Editing a nanobody against a Methanobacterium hemerythrin-like domain-containing protein

Target sequence: MAENNVYELLKNDHDNIKNLLRETIQHKDPSQFPKIQKEWESHMLGEEIYFYPALRKKESFIVLERYEEHELGKKLIYELDKLDKNDERWMPKMGVLQEIIELHIDEEEKEIFPKAKEIISGDKEKHIRDKIRDEKSRYVKSYL

Starting nanobody: EVQLVESGGGLVQAGGSLRLSCVASGINAGLSKAAWYRQPPGNERDWVATIDYGRTFYADSVKGRFTVSRDNAKNTLYLQMNSLEPEDTATYYCWDMYKDIWGQGTLVTVSS

A model of the two together, with the target as the first chain:
Amino acid sequence: MAENNVYELLKNDHDNIKNLLRETIQHKDPSQFPKIQKEWESHMLGEEIYFYPALRKKESFIVLERYEEHELGKKLIYELDKLDKNDERWMPKMGVLQEIIELHIDEEEKEIFPKAKEIISGDKEKHIRDKIRDEKSRYVKSYL
Amino acid sequence: EVQLVESGGGLVQAGGSLRLSCVASGINAGLSKAAWYRQPPGNERDWVATIDYGRTFYADSVKGRFTVSRDNAKNTLYLQMNSLEPEDTATYYCWDMYKDIWGQGTLVTVSS
């Protein structure tokens, strides 16, 4: 049990993905891209299935903004996956992905987390944490 | 106003197959971000499958047996269920995350 609550679980994901993005760009090394894709996709899935729905009715605007940011990230990941890693646009596109993900993470930790702590009861928070933890384990196993 | 309508449920013997459909209707009816859920009798509703940018994601309990797909031209989400087991007995729901709406559900009963 590494994380005591859903916010620690999500923040650990945030820290891991930020490090992967920074390393990839600093070293100009696309070999980490499959791991970035896997980590970010599993993170987004858990939020969309379990975390954001708990906030959707009370904080509709900021949840919808996070959904839109997820869609931009998904679009960029899709394009990066299809683009030849030697194409001159590949690394600039990774740079844009990094900017979108880091902005998303900053807004989530600064705005969503405090509001979620006010809205989500302790028991419901633990239920969400457990569901997301289980989903991440299943996603990793299913990703070839 | 958008409505989701599931269909294709029914009674089937273990080992059988069913194909579920979820159709979005109404003004601006396209499915935005939709997923399949199911609620077994006496249990909570739980996630089954999602399709996103052509990538598919499945709960571990259905992986390899179920296939989610989407026809954007028909505003329809599908769930092909093969090798059905009694544990798959549930009401199956379609949920659109952006619109925060659920369909009415379609009952699937798998007899042994």
């Amino acid at each position: 049990m590494a994380e005591n609550n859903v916010y620690e679980l999500l923040k650990n994901d945030h820290d891991n993905i930020k490090n992967l993005l920074r390393e990839t760009i600093q070293h100009k090394d696309p070999s980490q891209f499959p791991k970035i894709q896997k980590e970010w996709e599993s993170h987004m899935l858990g939020e969309e299935i379990y975390f954001y729905p708990a906030l959707r009715k009370k904080e509709s605007f900021i949840v919808l903004e996070r959904y839109e940011e997820h869609e931009l990230g998904k679009k960029l990941i899709y394009e990066l996956d299809k683009l030849d890693k030697n194409d001159e646009r590949w690394m600039p596109k990774m740079g844009v992905l990094q900017e979108i993900i880091e902005l998303h993470i900053d807004e989530e930790e600064k705005e969503i987390f405090p509001k979620a702590k006010e809205i989500i009861s302790g028991d419901k928070e633990k239920h969400i944490r457990d569901k997301i933890r289980d989903e991440k384990s299943r996603y990793v196993k299913s990703y070839l | 106003e958008v409505q989701l309508v599931e269909s294709g449920g029914g009674l089937v013997q273990a080992g059988g197959s069913l194909r579920l459909s979820c159709v979005a209707s109404g003004i601006n009816a396209g499915l935005s971000k939709a997923a399949w859920y199911r609620q077994p009798p006496g249990n909570e509703r739980d996630w089954v499958a999602t399709i996103d940018y052509g990538r598919t994601f499945y709960a571990d309990s259905v992986k390899g047996r179920f296939t989610v797909s989407r026809d954007n031209a028909k505003n329809t989400l599908y769930l092909q269920m093969n090798s059905l087991e009694p544990e798959d007995t549930a009401t199956y729901y379609c949920w659109d995350m952006y619109k925060d709406i659920w369909g009415q559900g379609t009952l699937v009963t798998v007899s042994s």

The site combined a helical surface, including target L45, Y67, Y78 and the charged E48, E71 and K74, with the target's tail from Y139 to L144. Numbering is sequential along each chain and follows no antibody scheme. All structures and binding changes here were computed, and none was measured.

Step 1 made R55Y and T56I in CDR2. R55 had formed a salt bridge with target E41, while T56 had no consistent partner. The variant was predicted to bind more strongly and became the incumbent, the design to beat. Y55 hydrogen-bonded to target Q37 and D81 and lay against Y78, K141 and Y143. I56 touched target L144, and the backbones of binder residues 54 and 56 paired with the tail. This strand-like pairing plausibly helped, though neither edit was tested alone.

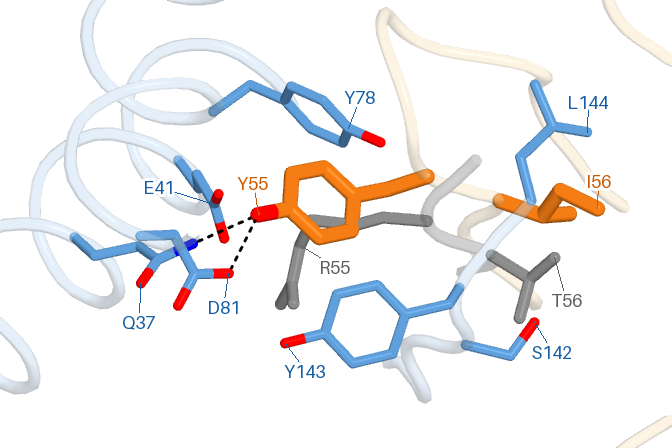
R55Y and T56I near target E41, Y78 and S142, with old side chains gray, new ones orange and target residues blue. These views use one predicted model apiece and draw its polar contacts as dashes; the text counts only contacts that most of the models share.

Step 2 made G54I, where glycine had offered only a backbone hydrogen bond to target L144. In the model, the variant associated more readily, and the edit was kept. I54 preserved that bond and reached target K75 and Y78, probably burying nonpolar surface that glycine could not cover.

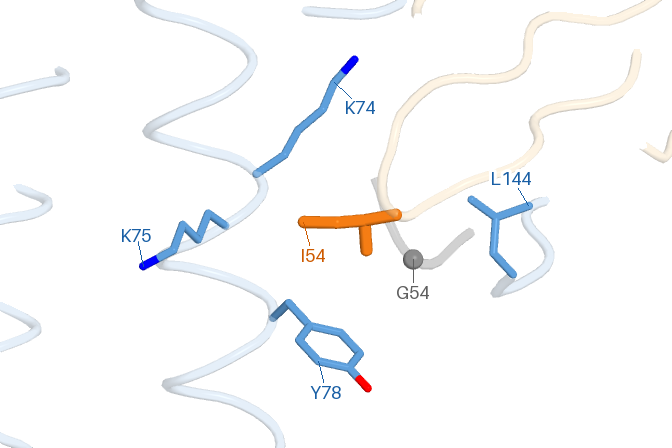
G54I beside target K75, Y78 and L144.

Step 3 combined I51N and F57Y in CDR2. I51 had rested on target L144, and F57 on target L45, Y139 and K141. The pair seemed to hurt predicted binding and was dropped. Y57 kept the same partners, but N51 only grazed L144. Added polarity in either greasy spot could have been responsible.

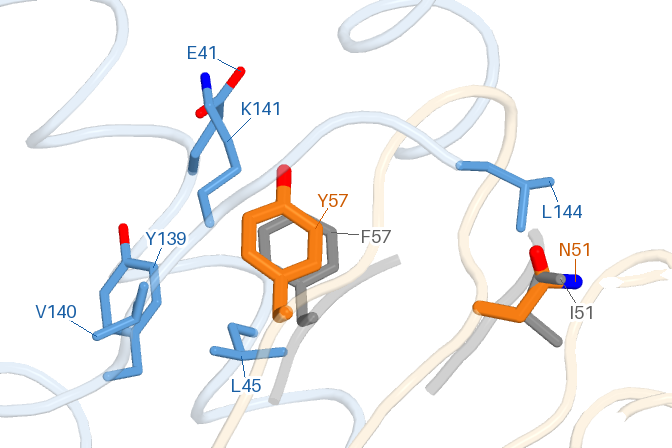
I51N and F57Y with target L45, Y139 and L144.

Step 4 paired I56L with Y98A in CDR3. I56 had contacted target S142 and L144, while Y98 lay against target Y67 and made a backbone hydrogen bond with target R56. The computed grip was far looser, so the incumbent stayed. No reliable pose emerged, leaving the lost aromatic ring a suspect without contacts to confirm it.

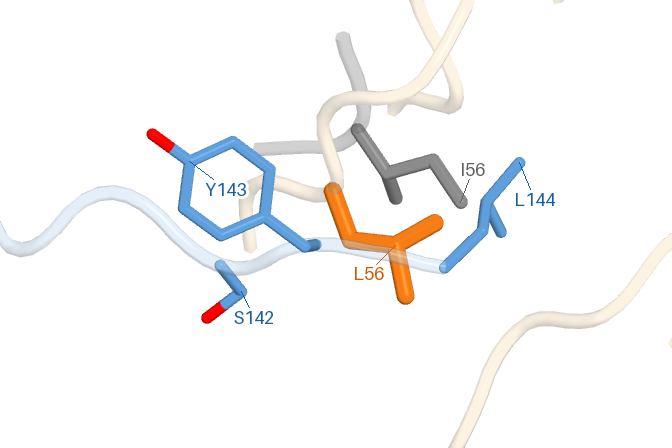
I56L beside target S142, Y143 and L144.

Step 5 made I51L, F57I and Y58R. I51 had touched target L144, F57 had covered the target's L45 patch, and Y58 had paired backbones with target V140. The variant was predicted to bind far less strongly and was discarded. Most of those contacts survived, but residue 57 lost target K141 and binder W47 lost target Y139. Removing two rings may have loosened the packing.

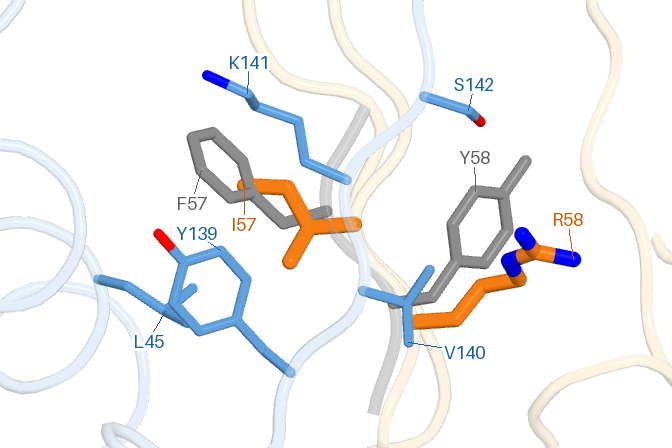
F57I and Y58R near target L45, Y139 and V140.

Step 6 tried I54L and F57R. I54 had leaned on target K75 and Y78, and F57 on target L45, Y139 and K141. The modelled variant associated less readily and was set aside. L54 kept the same partners, whereas R57 brought a positive charge near target K74, a plausible source of repulsion.

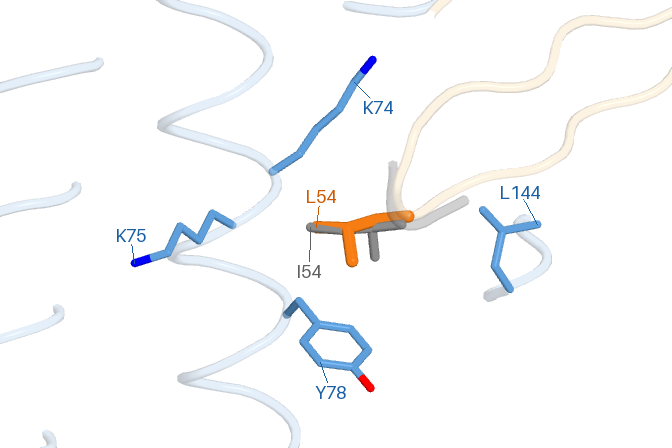
I54L among target K74, K75 and Y78.

Step 7 made K33D in CDR1 and A59I in CDR2. K33 had formed salt bridges with target E48 and E71 and touched Y67, while A59 only brushed target E135. The edits seemed to hurt predicted binding badly and were dropped. The pose was uncertain, but an aspartate facing two glutamates would be expected to repel them.

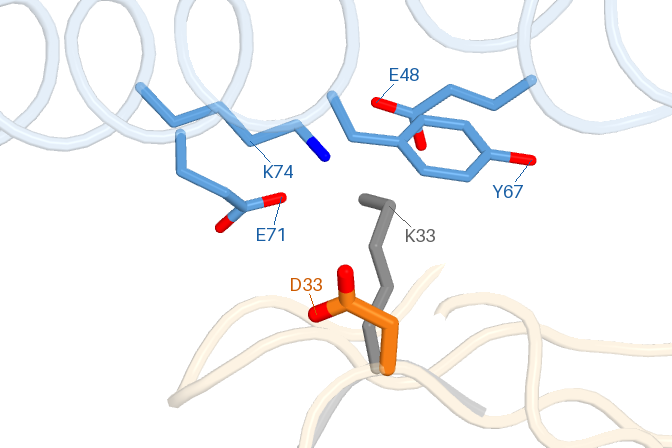
K33D laid onto the incumbent's pose, near target E48, E71 and K74.

Step 8 combined S32F and K33G in CDR1. S32 had no lasting contact, and K33 bridged the two target glutamates. The predicted grip was much looser, and neither edit was kept. Again there was no dependable pose to interpret, although glycine could not have supplied those bridges and may have made the loop floppier.

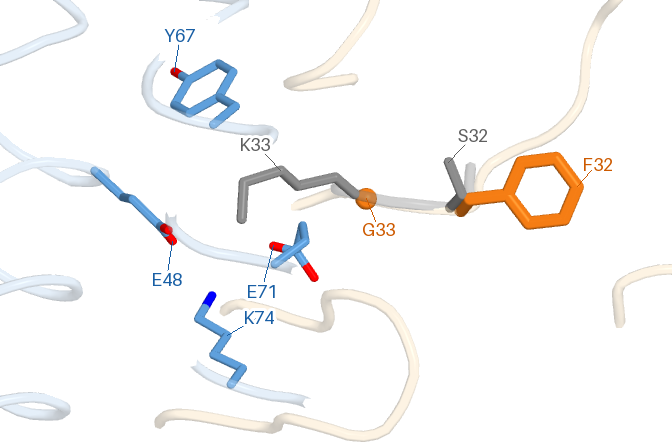
S32F and K33G superposed on the incumbent's pose, with target E48, Y67 and E71.

Step 9 made K33V, Y53K and F57A. K33 had held its salt bridges, Y53 in CDR2 had skimmed target E71 and L144, and F57 had covered target L45, Y139 and K141. The variant was predicted to bind about as strongly, so the incumbent remained. V33 lost the bridges, K53 hardly reached the target, and A57 retained only L45. Binder W47 gained a backbone hydrogen bond to target Y50, but the contacts did not readily explain why the losses were tolerated.

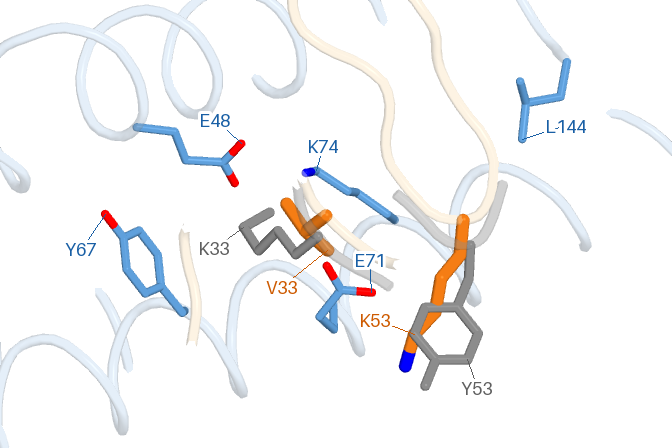
K33V and Y53K near target E48, E71 and L144.

Step 10 tried I56Q and Y98F. I56 had lain along target S142 and L144, and Y98 against target R56 and Y67. The variant associated less readily in the model and was dropped. Q56 added a hydrogen bond to target S142 and F98 reached target E68, while binder D60 lost its bond to target E135. The cost of stripping water from glutamine may have outweighed the new contacts.

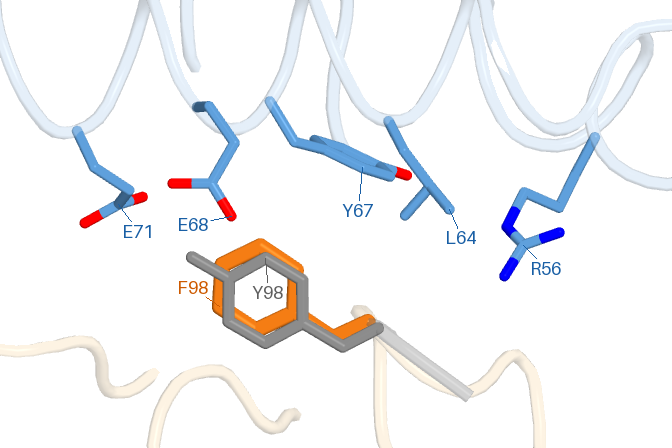
Y98F with target R56, Y67 and E68.

Step 11 made Y55R and Y98L. In the incumbent, Y55 had hydrogen-bonded to target E41 and touched K74, K141 and Y143, while Y98 rested on target Y67. The pair seemed to hurt computed binding severely and was rejected. R55 restored the E41 salt bridge but lost K141, and L98 lost Y67. The bridge apparently could not compensate for two missing rings.

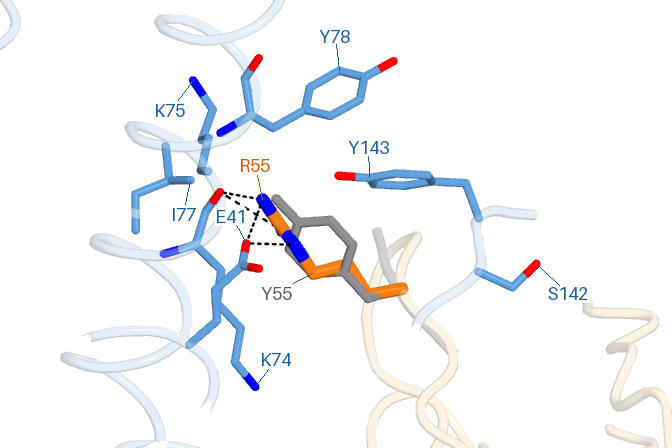
Y55R near target E41, K74 and Y143.

Step 12 made K33V and F57A, replacing the lysine at target E48 and E71 and the ring over target L45, Y139 and K141. The predicted grip was far looser, and the incumbent stood. The salt bridges vanished, as did binder Y58's backbone bond to target V140. Only Y53K separated this variant from step 9, so that edit compensated in this background, perhaps by restoring positive charge near target E71.

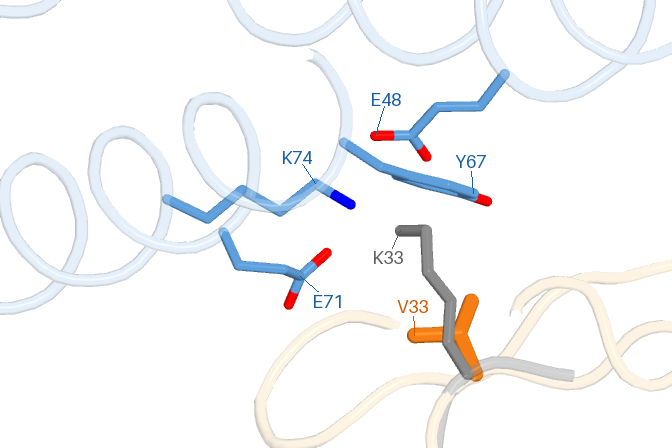
K33V facing target E48, Y67 and E71.

Step 13 paired Y55L with Y98W. Y55 had contacted target E41, K74, K141 and Y143, and Y98 had contacted target R56 and Y67. The variant was predicted to bind more strongly and became the incumbent. L55 lost the E41 hydrogen bond but kept the packing, while W98 spread across target L64, Y67, E68 and E71. The larger ring was the likelier contributor, though it was not isolated.

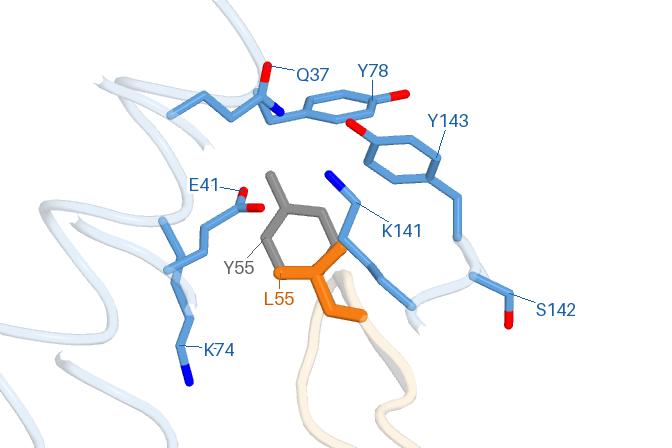
Y55L among target E41, K74, K141 and Y143.

Step 14 made S32F and L55Y. S32 had no regular partner, and L55 sat against target K74, K141 and Y143. The modelled variant associated about as readily and was not adopted. F32 found no steady contact, and Y55 added target Y78, suggesting that leucine and tyrosine served similarly here.

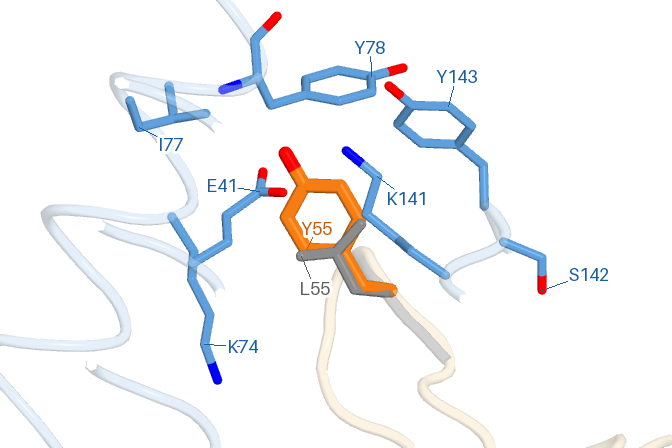
L55Y with target K74, Y78 and Y143.

Step 15 combined L55Y, I56V and F57A. L55 had touched target K74, K141 and Y143, I56 target S142 and L144, and F57 target L45, Y139 and K141. The edits seemed to help predicted binding, and all three were carried forward. Y55 and V56 kept those partners, A57 touched only Y139, and binder I54 gained target K74. Smaller neighbours may have let the tyrosine settle, but the contacts gave no clear explanation, and F57A had also appeared in neutral and much poorer variants.

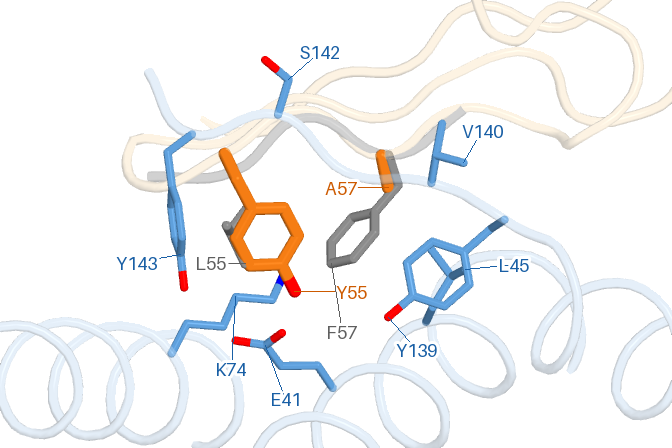
L55Y and F57A near target L45, K74, Y139 and Y143.

Step 16 made Y55N and A57S. Y55 had rested on target K74, K141 and Y143, and A57 on target Y139. The computed grip was looser, so both edits were dropped. N55 made only glancing contacts, and S57 shifted to target L45. Small polar side chains probably covered this surface poorly.

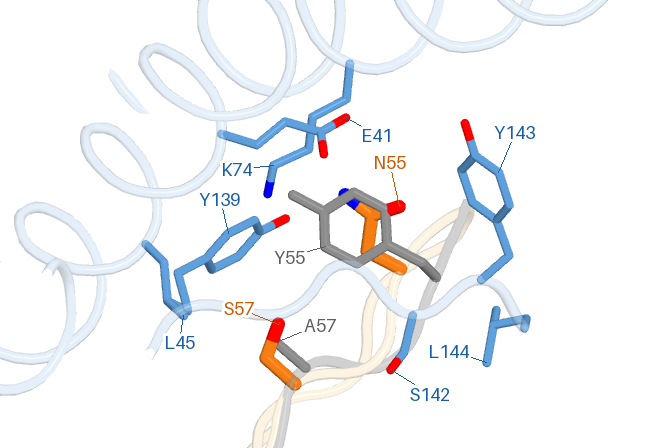
Y55N and A57S beside target L45, K74, Y139 and Y143.

The best design came from step 15. It carried G54I, R55Y, T56V, F57A and Y98W and was predicted to bind far better than the start.

Final sequence: EVQLVESGGGLVQAGGSLRLSCVASGINAGLSKAAWYRQPPGNERDWVATIDYIYVAYADSVKGRFTVSRDNAKNTLYLQMNSLEPEDTATYYCWDMWKDIWGQGTLVTVSS

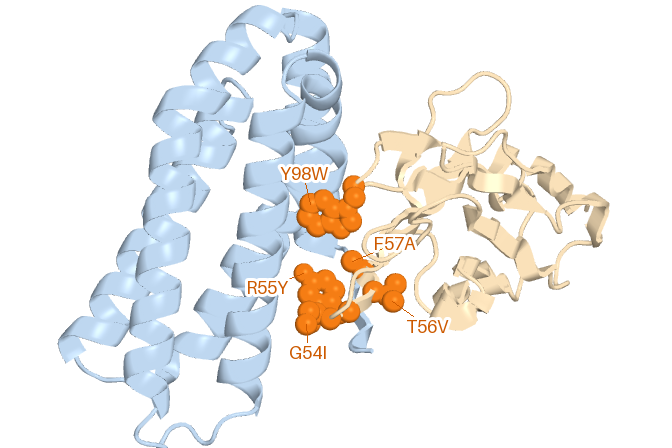
The final complex, with the target pale blue, the binder pale orange and side chains changed from the start as orange spheres.

Overall, the predictions favored a binder whose backbone at 54, 56 and 58 paired with the target's tail, supported by isoleucine at 54, tyrosine or leucine at 55, and valine or isoleucine at 56. They favored a large aromatic at 98 over target Y67 and a lysine at 33 facing target E48 and E71, with the unedited framework W47 covering target L45 and I49. Binder position 57 accepted phenylalanine or alanine, depending on its neighbours. The patterns to avoid, all inferred from combined edits, were polar replacements at 51 or 56, asparagine at 55, arginine at 55 or 57, a nonaromatic residue at 98, and removing K33 without supplying another positive charge nearby.